User: What is the target, and where does the binder sit on it?

Reply: It is ribosomal RNA large subunit methyltransferase E from an Alphaproteobacteria bacterium. The site spans a helical stretch from about residue 139 to 153, a second helix near 178, and neighbouring loops. It mixes hydrophobic and charged side chains.

User: The binder is a nanobody, and both chains are numbered sequentially, with no antibody scheme.

Target: MRNEKTRVKTAKGRKLSSTLWLKRQLNDPYVQRAKAEGFRSRAAYKLLEIDEKFKLLKAGAAVVDLGAAPGGWTQVAAQKQCRVVALDVLAMPPVPGASLVQMDFADDAAPQAIKAALGGKADVVLSDMAPNTIGHAATDHLRIMALVELAFAFACDVLEEGGSFAAKTWQGGAEAGVLAEIKRRFRSVRHVKPKASRADSAEMYIVAQGFRAGEA

Starting binder: QVQLVETGGGSVQAGDSLTLSCAASERTDKIFMLGWYRQVPGKEREPVAALRRYLKSRNYADSVEGRFTISRDNAKNTMYLRMSSLKPEDTAVYYCAALELEGYYNFEMYWGQGTQVTVSS

Modelled complex:
């Protein structure tokens, strides 16, 4: 029997089988896929989707991955041949092609440590940081927005002119004050919810491009 | 751990002004967020105003915008809430608050003991 794309109609039992097979894969699709493809977490597919849309990760780009552990985003950037520095307070296994810095990025020394590891300024700053949540939605929103603000402040310190910033935020978008500051410092600001995000999650991502190194 | 001490509470008439002060044990320009909250007995604390270390704008609750002004004096490590055109609905215990990063990407909120503001009709 030829495996044929056109035989979908002739394989109605096979269409049903294929549909059941797809539903089984979808029960835990990104976790299973991450295992099969060697990624440390399903979070890798969020960044792959963001990069497909926004083209952040070009070969040779200097990329900072804030809150990188366990390293899924670090793996993506390294596979795209970026010069990656991953920073986290938590230890994580080595990623071939990336430099790992174990440090709290809120430490006043962190921007200098990152620049030293990169040998200069960054082209892209990435943050998939999430707070330690306890299931109180209003409190979780406040903590997520605080991490976005801190990551944004870090990005402003290390980004090269024209650089990009992408960070996890809340489904309602960035708080108006934070968003206004991001729009002041970047030429373009977009929001996206990756397909790899869980449907019941309030997470969303902000993608800011065209950094203005001088204060506008 | 930052310690916060409020002063300046008291009883006033509707339409009056009152200024609250919050002395901080740490530099106020290094604290991630400084703010004022208030609580009416039997209700949850609600935010009133905030200063954010990395943002130029100040945040205000809709019910106080245009009437209250948050500010700070970093030389004195003191935050202020200037409350004008006070209404009986502003009667509450007012708390100074600070939000700080405590490692592992965990923000913690620290509170003062509170100061009573009472606005008579």
């Amino acid at each position: 029997m030829r495996n044929e794309k056109t035989r979908v109609k002739t394989a109605k039992g096979r269409k049903l089988s294929s549909t059941l097979w797809l539903k089984r894969q979808l029960n835990d699709p990104y976790v299973q896929r991450a295992k099969a493809e060697g990624f440390r977490s399903r979070a890798a597919y969020k960044l792959l989707e963001i990069d497909e849309k926004f083209k952040l990760l070009k070969a040779g780009a200097a990329v900072v991955d804030l809150g990188a552990a366990p390293g899924g985003w670090t793996q993506v950037a390294a596979q795209k041949q970026c010069r990656v520095v991953a920073l986290d307070v938590l230890a994580m296994p080595p990623v071939p092609g990336a430099s790992l810095v174990q440090m709290d990025f809120a430490d006043d020394a962190a921007p200098q440590a990152i620049k030293a590891a990169l040998g200069g300024k960054a082209d892209v700053v990435l943050s998939d940081m999430a707070p330690n949540t306890i299931g109180h939605a209003a409190t979780d929103h406040l903590r997520i927005m605080a991490l976005v603000e801190l990551a944004f402040a870090f990005a402003c310190d290390v980004l090269e002119e024209g650089g990009s910033f992408a960070a996890k935020t809340w489904q309602g978008g960035a708080e108006a004050g934070v968003l206004a500051e991001i729009k002041r410092r970047f030429r373009s600001v977009r929001h996206v919810k990756p397909k790899a995000s869980r449907a019941d999650s309030a997470e969303m991502y902000i993608v800011a491009q065209g950094f203005r190194a001088g204060e506008a | 751990q930052v310690q916060l001490v409020e002063t300046g509470g008291g009883s006033v008439q509707a339409g009056d002004s009152l200024t609250l002060s919050c002395a901080a044990s740490e530099r106020t320009d290094k604290i991630f967020m400084l703010g004022w909250y208030r609580q009416v007995p039997g209700k949850e604390r609600e935010p009133v105003a905030a200063l954010r270390r990395y943002l130029k704008s100040r945040n205000y609750a809709d019910s106080v915008e245009g009437r209250f002004t948050i500010s700070r004096d970093n030389a004195k490590n003191t935050m202020y809430l200037r409350m004008s055109s006070l209404k009986p609905e502003d009667t509450a215990v007012y708390y100074c608050a600070a939000l700080e990063l405590e490692g592992y990407y965990n923000f913690e909120m620290y509170w003062g003991q509170g100061t009573q503001v009472t606005v008579s009709s």

How are mutations judged?

Reply: Each candidate is compared with the template, the best design so far. All structures and outcomes are computed, and none is measured by experiment.

User: Is the Y105→T candidate predicted to bind more tightly than the template?

Reply: No, about as tightly, so the template stays. In CDR3, the binder's Y105 rests against the target's M129 and L147. Threonine keeps both contacts and adds a hydrogen bond to the backbone of target A130, so the ring seems dispensable.

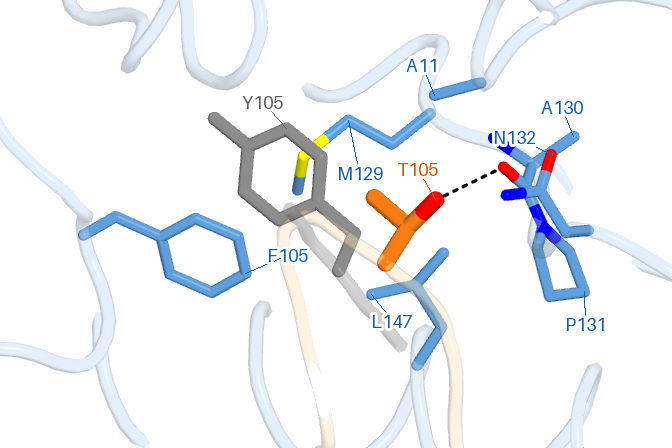
Y105→T near target M129, A130 and L147, with the old side chain gray, the new one orange and target residues blue. Only one of the repeated predictions is pictured each time, with dashes for its possible hydrogen bonds; the description keeps to bonds found in a majority of the models.

User: Is F32→Q with L101→R a predicted gain or loss?

Reply: A large gain, and this becomes the template. In CDR1, F32 lies against the target's A146, E149 and L150; glutamine instead hydrogen-bonds to E149 and the A146 backbone. In CDR3, L101 touches target A106, whereas arginine forms a salt bridge with target D104 and reaches L150. Both give acidic groups polar partners, which plausibly helps, but the credit cannot be divided.

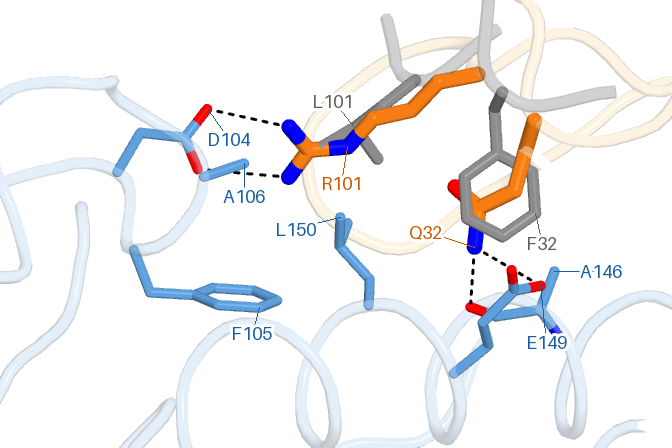
F32→Q and L101→R with target D104, A106, A146, E149 and L150.

User: Does R52→Y with L99→Y strengthen the modelled hold on the target?

Reply: No, it gets much weaker, and the candidate has no reliable placement. The template's R52, in CDR2, forms salt bridges with target E149 and E175, which tyrosine cannot make. L99, in CDR3, only grazes target L142 and A146, and a ring might not fit there. Either mutation could be responsible.

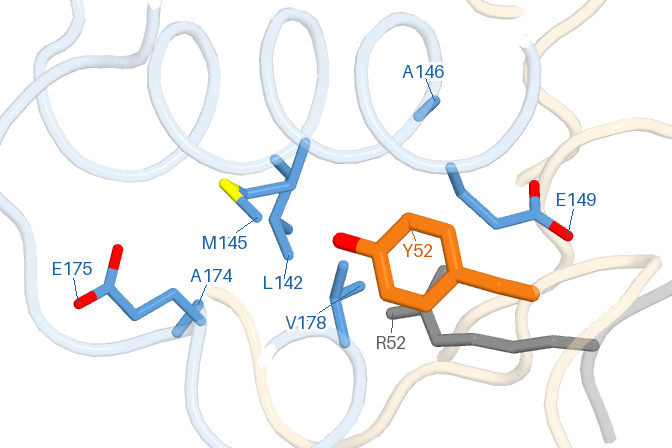
R52→Y with target E149, E175 and V178.

User: Is G103→V with F107→W expected to bind more tightly?

Reply: No, less tightly. Both lie in CDR3, where neither glycine nor valine at 103 holds a steady contact. Tryptophan keeps F107's backbone hydrogen bond to target R143 and its contacts with A146 and L147, trading packing against R143 for L150. The binder's R101, Y104 and Y105 each lose a contact, suggesting that one or both larger side chains disturb the loop.

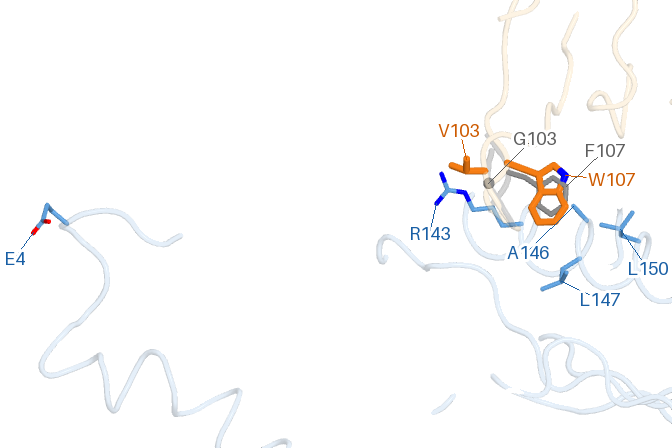
G103→V and F107→W with target R143, A146, L147 and L150.

User: Gain or loss for Y54→N with R101→K?

Reply: A large predicted loss, with no trustworthy pose. The template's Y54, in CDR2, covers target E149, L150 and A153, a surface that small, polar asparagine may suit poorly. Lysine keeps R101's charge but may not reproduce its salt bridge with target D104. The two effects cannot be separated.

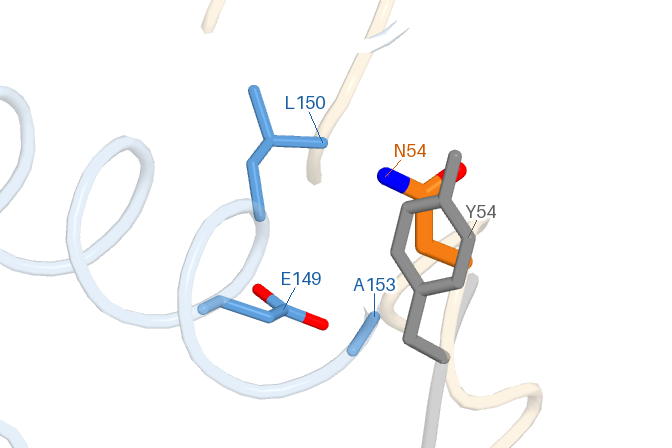
Y54→N with target E149, L150 and A153.

User: Does Y104→D with Y110→W strengthen binding in the model?

Reply: No, it weakens. The binder's Y104, in CDR3, nestles against target V89, D104 and F105, while aspartate retains only V89. Losing the ring and bringing a negative charge near the target's aspartate are both plausible costs. Binder position 110 has no steady contact either way, though an indirect effect is possible.

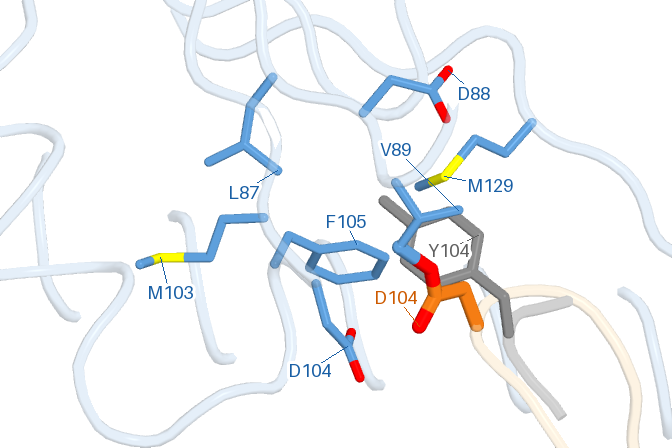
Y104→D with target V89, D104 and F105.

User: Would L55→P with L99→Y bind more tightly?

Reply: No, far less tightly by prediction, and no dependable pose emerges. The template's L55, in CDR2, bridges two helices through target E149, F152, V178 and E181. Proline shortens that reach and constrains the backbone. However, L99→Y also appears in an earlier large loss, so it remains a suspect.

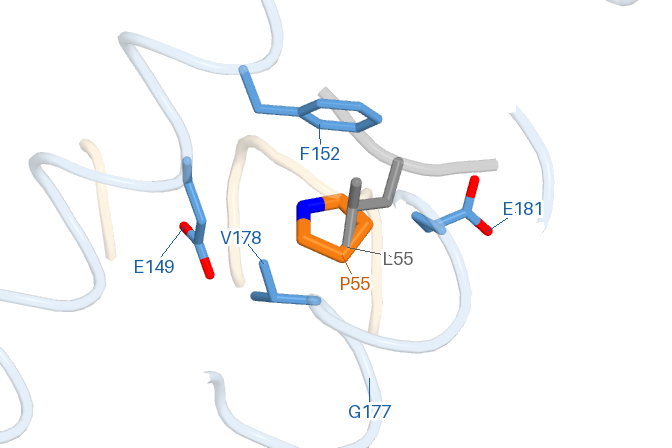
L55→P with target E149, F152, V178 and E181.

User: Is Q32→G a gain or a loss?

Reply: Neither; it is a computed wash, and the template stays. Glycine gives up glutamine's hydrogen bonds to target A146 and E149, and merely brushes E149. The binder's Y54 and L55 also shed contacts. Those hydrogen bonds therefore seem to add little overall, perhaps because they replace similar bonds to water.

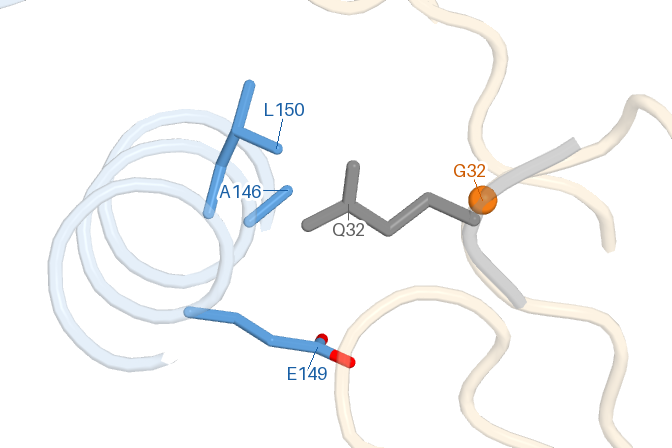
Q32→G with target A146, E149 and L150.

User: Does G103→S strengthen the predicted binding?

Reply: No, it becomes much weaker. Glycine has no steady contact, and serine only skims target D104. Around it, though, the binder's R101 loses its salt bridge, Y104 leaves target D104 and Y105 leaves target M129, despite new contacts elsewhere. Glycine probably permits a loop shape that other residues resist, which also fits the valine result.

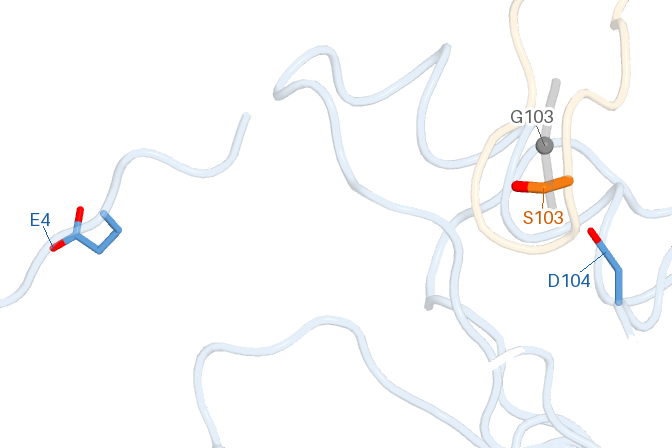
G103→S with target E4 and D104.

User: Is L55→N expected to bind more tightly?

Reply: No, far less tightly, and the model cannot place it with confidence. Asparagine is close to leucine in size but puts a polar amide where leucine meets target F152 and V178. As a lone mutation, it suggests that hydrophobic packing here matters greatly, consistent with the loss involving proline.

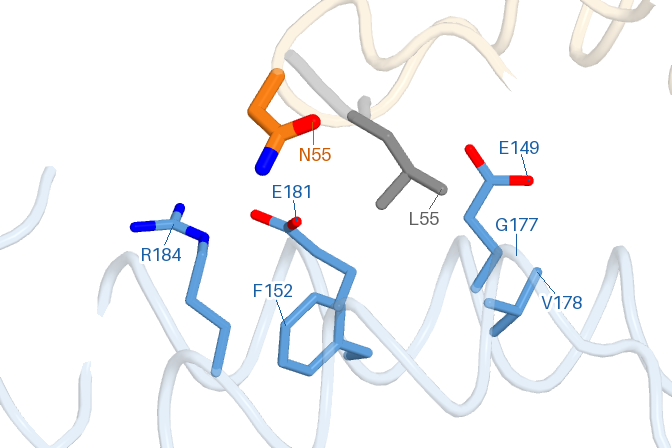
L55→N laid onto the earlier design's pose, with target E149, F152, V178 and E181.

User: Is M33→V with M109→L a gain or a loss?

Reply: A predicted gain, and the new template. In CDR1, M33 has no steady contact and valine just brushes target E149. In CDR3, M109 grazes target L142, whereas leucine settles against T139. The binder's L99 now packs against target L142 and A146, and its P47 reaches A174, although Q32 and Y54 lose contacts. Less flexible side chains may seat the loops better, but neither mutation is isolated.

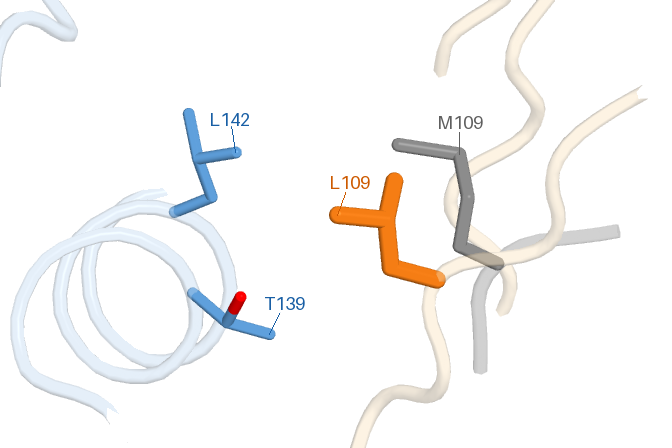
M109→L with target T139 and L142.

User: Does Y104→H with F107→L strengthen the hold?

Reply: No, predicted binding gets weaker. Histidine keeps target V89 but loses D104 and F105. Leucine keeps the backbone hydrogen bond to target R143 and contacts with R143 and L147, but loses A146 and L150. Both smaller side chains cover less surface, a likely cost, and the binder's Q32 also loses its hydrogen bonds.

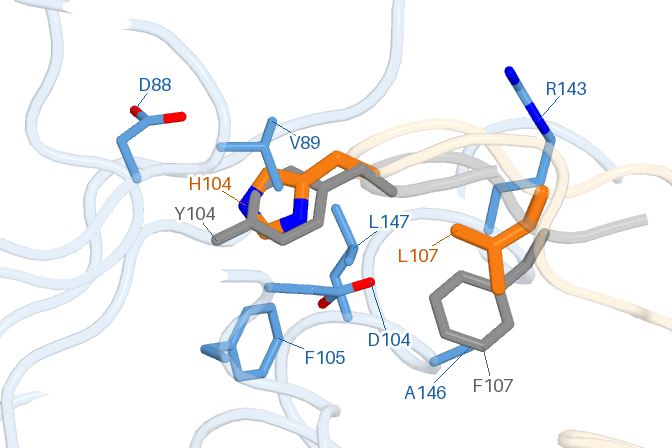
Y104→H and F107→L with target V89, D104, F105, R143, A146 and L147.

User: Would Q32→I with N106→S bind more tightly?

Reply: No, about as tightly in the model, so neither is kept. Isoleucine retains target L150 without glutamine's hydrogen bonds. In CDR3, N106 touches target P131 and hydrogen-bonds to R143 and the N132 backbone, while serine has no steady contact. A new salt bridge from binder E108 to target R143 may compensate.

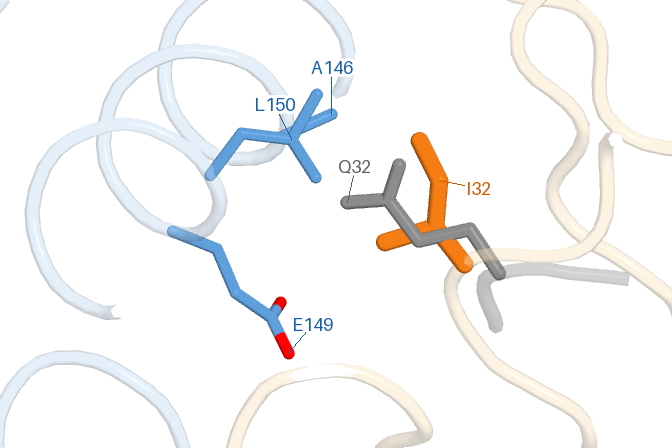
Q32→I with target A146, E149 and L150.

User: Gain or loss for R52→F with Y104→F?

Reply: A predicted wash, leaving the template unchanged. Phenylalanine at 52 gives up the salt bridges to target E149 and E175 but spreads over L142, M145, A146, E149 and V178. At binder position 104, phenylalanine keeps tyrosine's contacts and adds target M129, so the hydroxyl seems optional. The pose shifts, and packing may replace the lost charge pairing. Losing arginine is thus an incomplete explanation for the earlier R52→Y candidate.

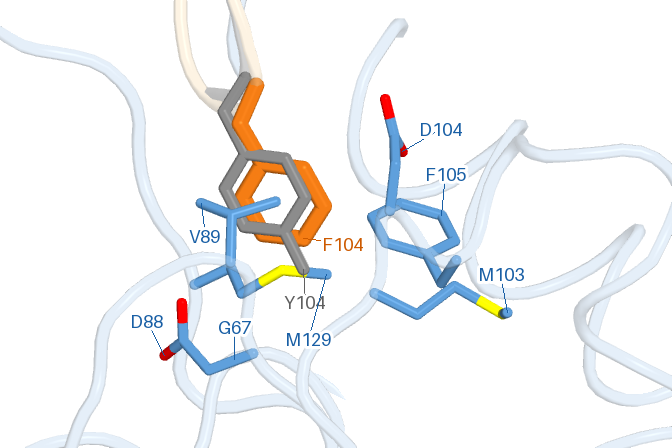
Y104→F with target V89, D104, F105 and M129.

User: Does V33→I with S57→T strengthen modelled binding?

Reply: No, it weakens. Isoleucine, like valine, only grazes target E149. In CDR2, threonine firms up serine's faint contact with target E181. Meanwhile, the binder's Q32 loses its hydrogen bond to E149, P47 leaves A174 and R52 leaves V178. The added bulk may nudge these neighbours, but the mutated residues' own contacts do not explain the loss.

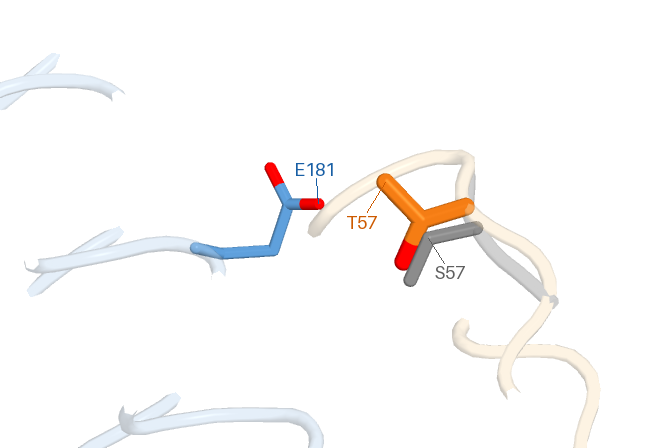
S57→T with target E181.

User: Is L55→P with Y104→W predicted to bind more tightly?

Reply: No, far less tightly, with no credible pose. Proline again replaces the leucine lying against target E149, F152 and E181. Tryptophan might crowd target V89, D104 and F105, but every replacement of L55 so far accompanies a large loss, so this says little about tryptophan itself.

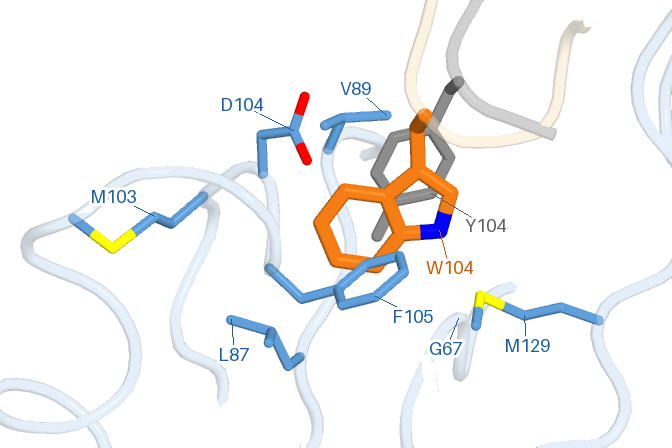
Y104→W with target V89, D104 and F105.

User: Is Y54→V a gain or a loss?

Reply: A large predicted gain, and it becomes the template. Tyrosine by now contacts only target L150, whereas valine meets both E149 and L150. Next door, the binder's L55 gains a backbone hydrogen bond to E149 and regains V178. A compact hydrophobic residue probably lets CDR2 sit closer. The asparagine candidate suggests that smallness alone may not suffice, although it also carries R101→K.

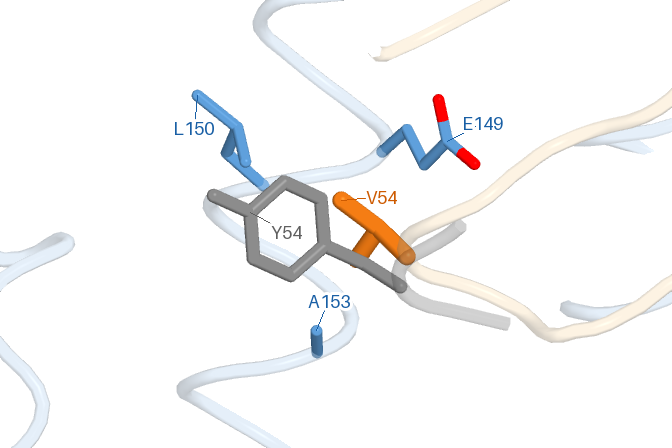
Y54→V with target E149, L150 and A153.

User: Which design is best overall?

Reply: The latest template, carrying F32→Q, M33→V, Y54→V, L101→R and M109→L. It is predicted to bind far better than the start, with a confidently modelled interface.

Final binder: QVQLVETGGGSVQAGDSLTLSCAASERTDKIQVLGWYRQVPGKEREPVAALRRVLKSRNYADSVEGRFTISRDNAKNTMYLRMSSLKPEDTAVYYCAALEREGYYNFELYWGQGTQVTVSS

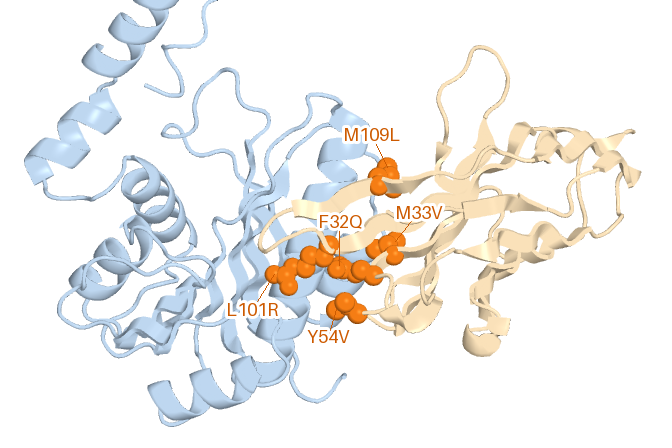
The final complex, with the target pale blue, the binder pale orange and side chains that differ from the start as orange spheres.

User: What does this target want from a binder?

Reply: The predictions favor hydrophobic packing along the target's helices, with polar partners for nearby acids. In CDR2, they favor compact valine at 54 against target E149 and L150, and leucine at 55 against F152 and V178. Arginine at 52 pairs with target E149 and E175, though phenylalanine is tolerated alongside Y104→F.

In CDR3, they favor glycine at 103 and, on evidence from paired mutations, arginine at 101 facing target D104, tyrosine or phenylalanine at 104 against V89 and F105, and phenylalanine at 107 along R143 to L150. Leucine at 109 helps as a pair with valine at 33. Binder positions 32 and 105 appear more forgiving.

The clearest things to avoid are asparagine at 55 and serine at 103. Proline at 55, tyrosine at 99, and aspartate or histidine at 104 also look unfavorable, though each appears only alongside another mutation.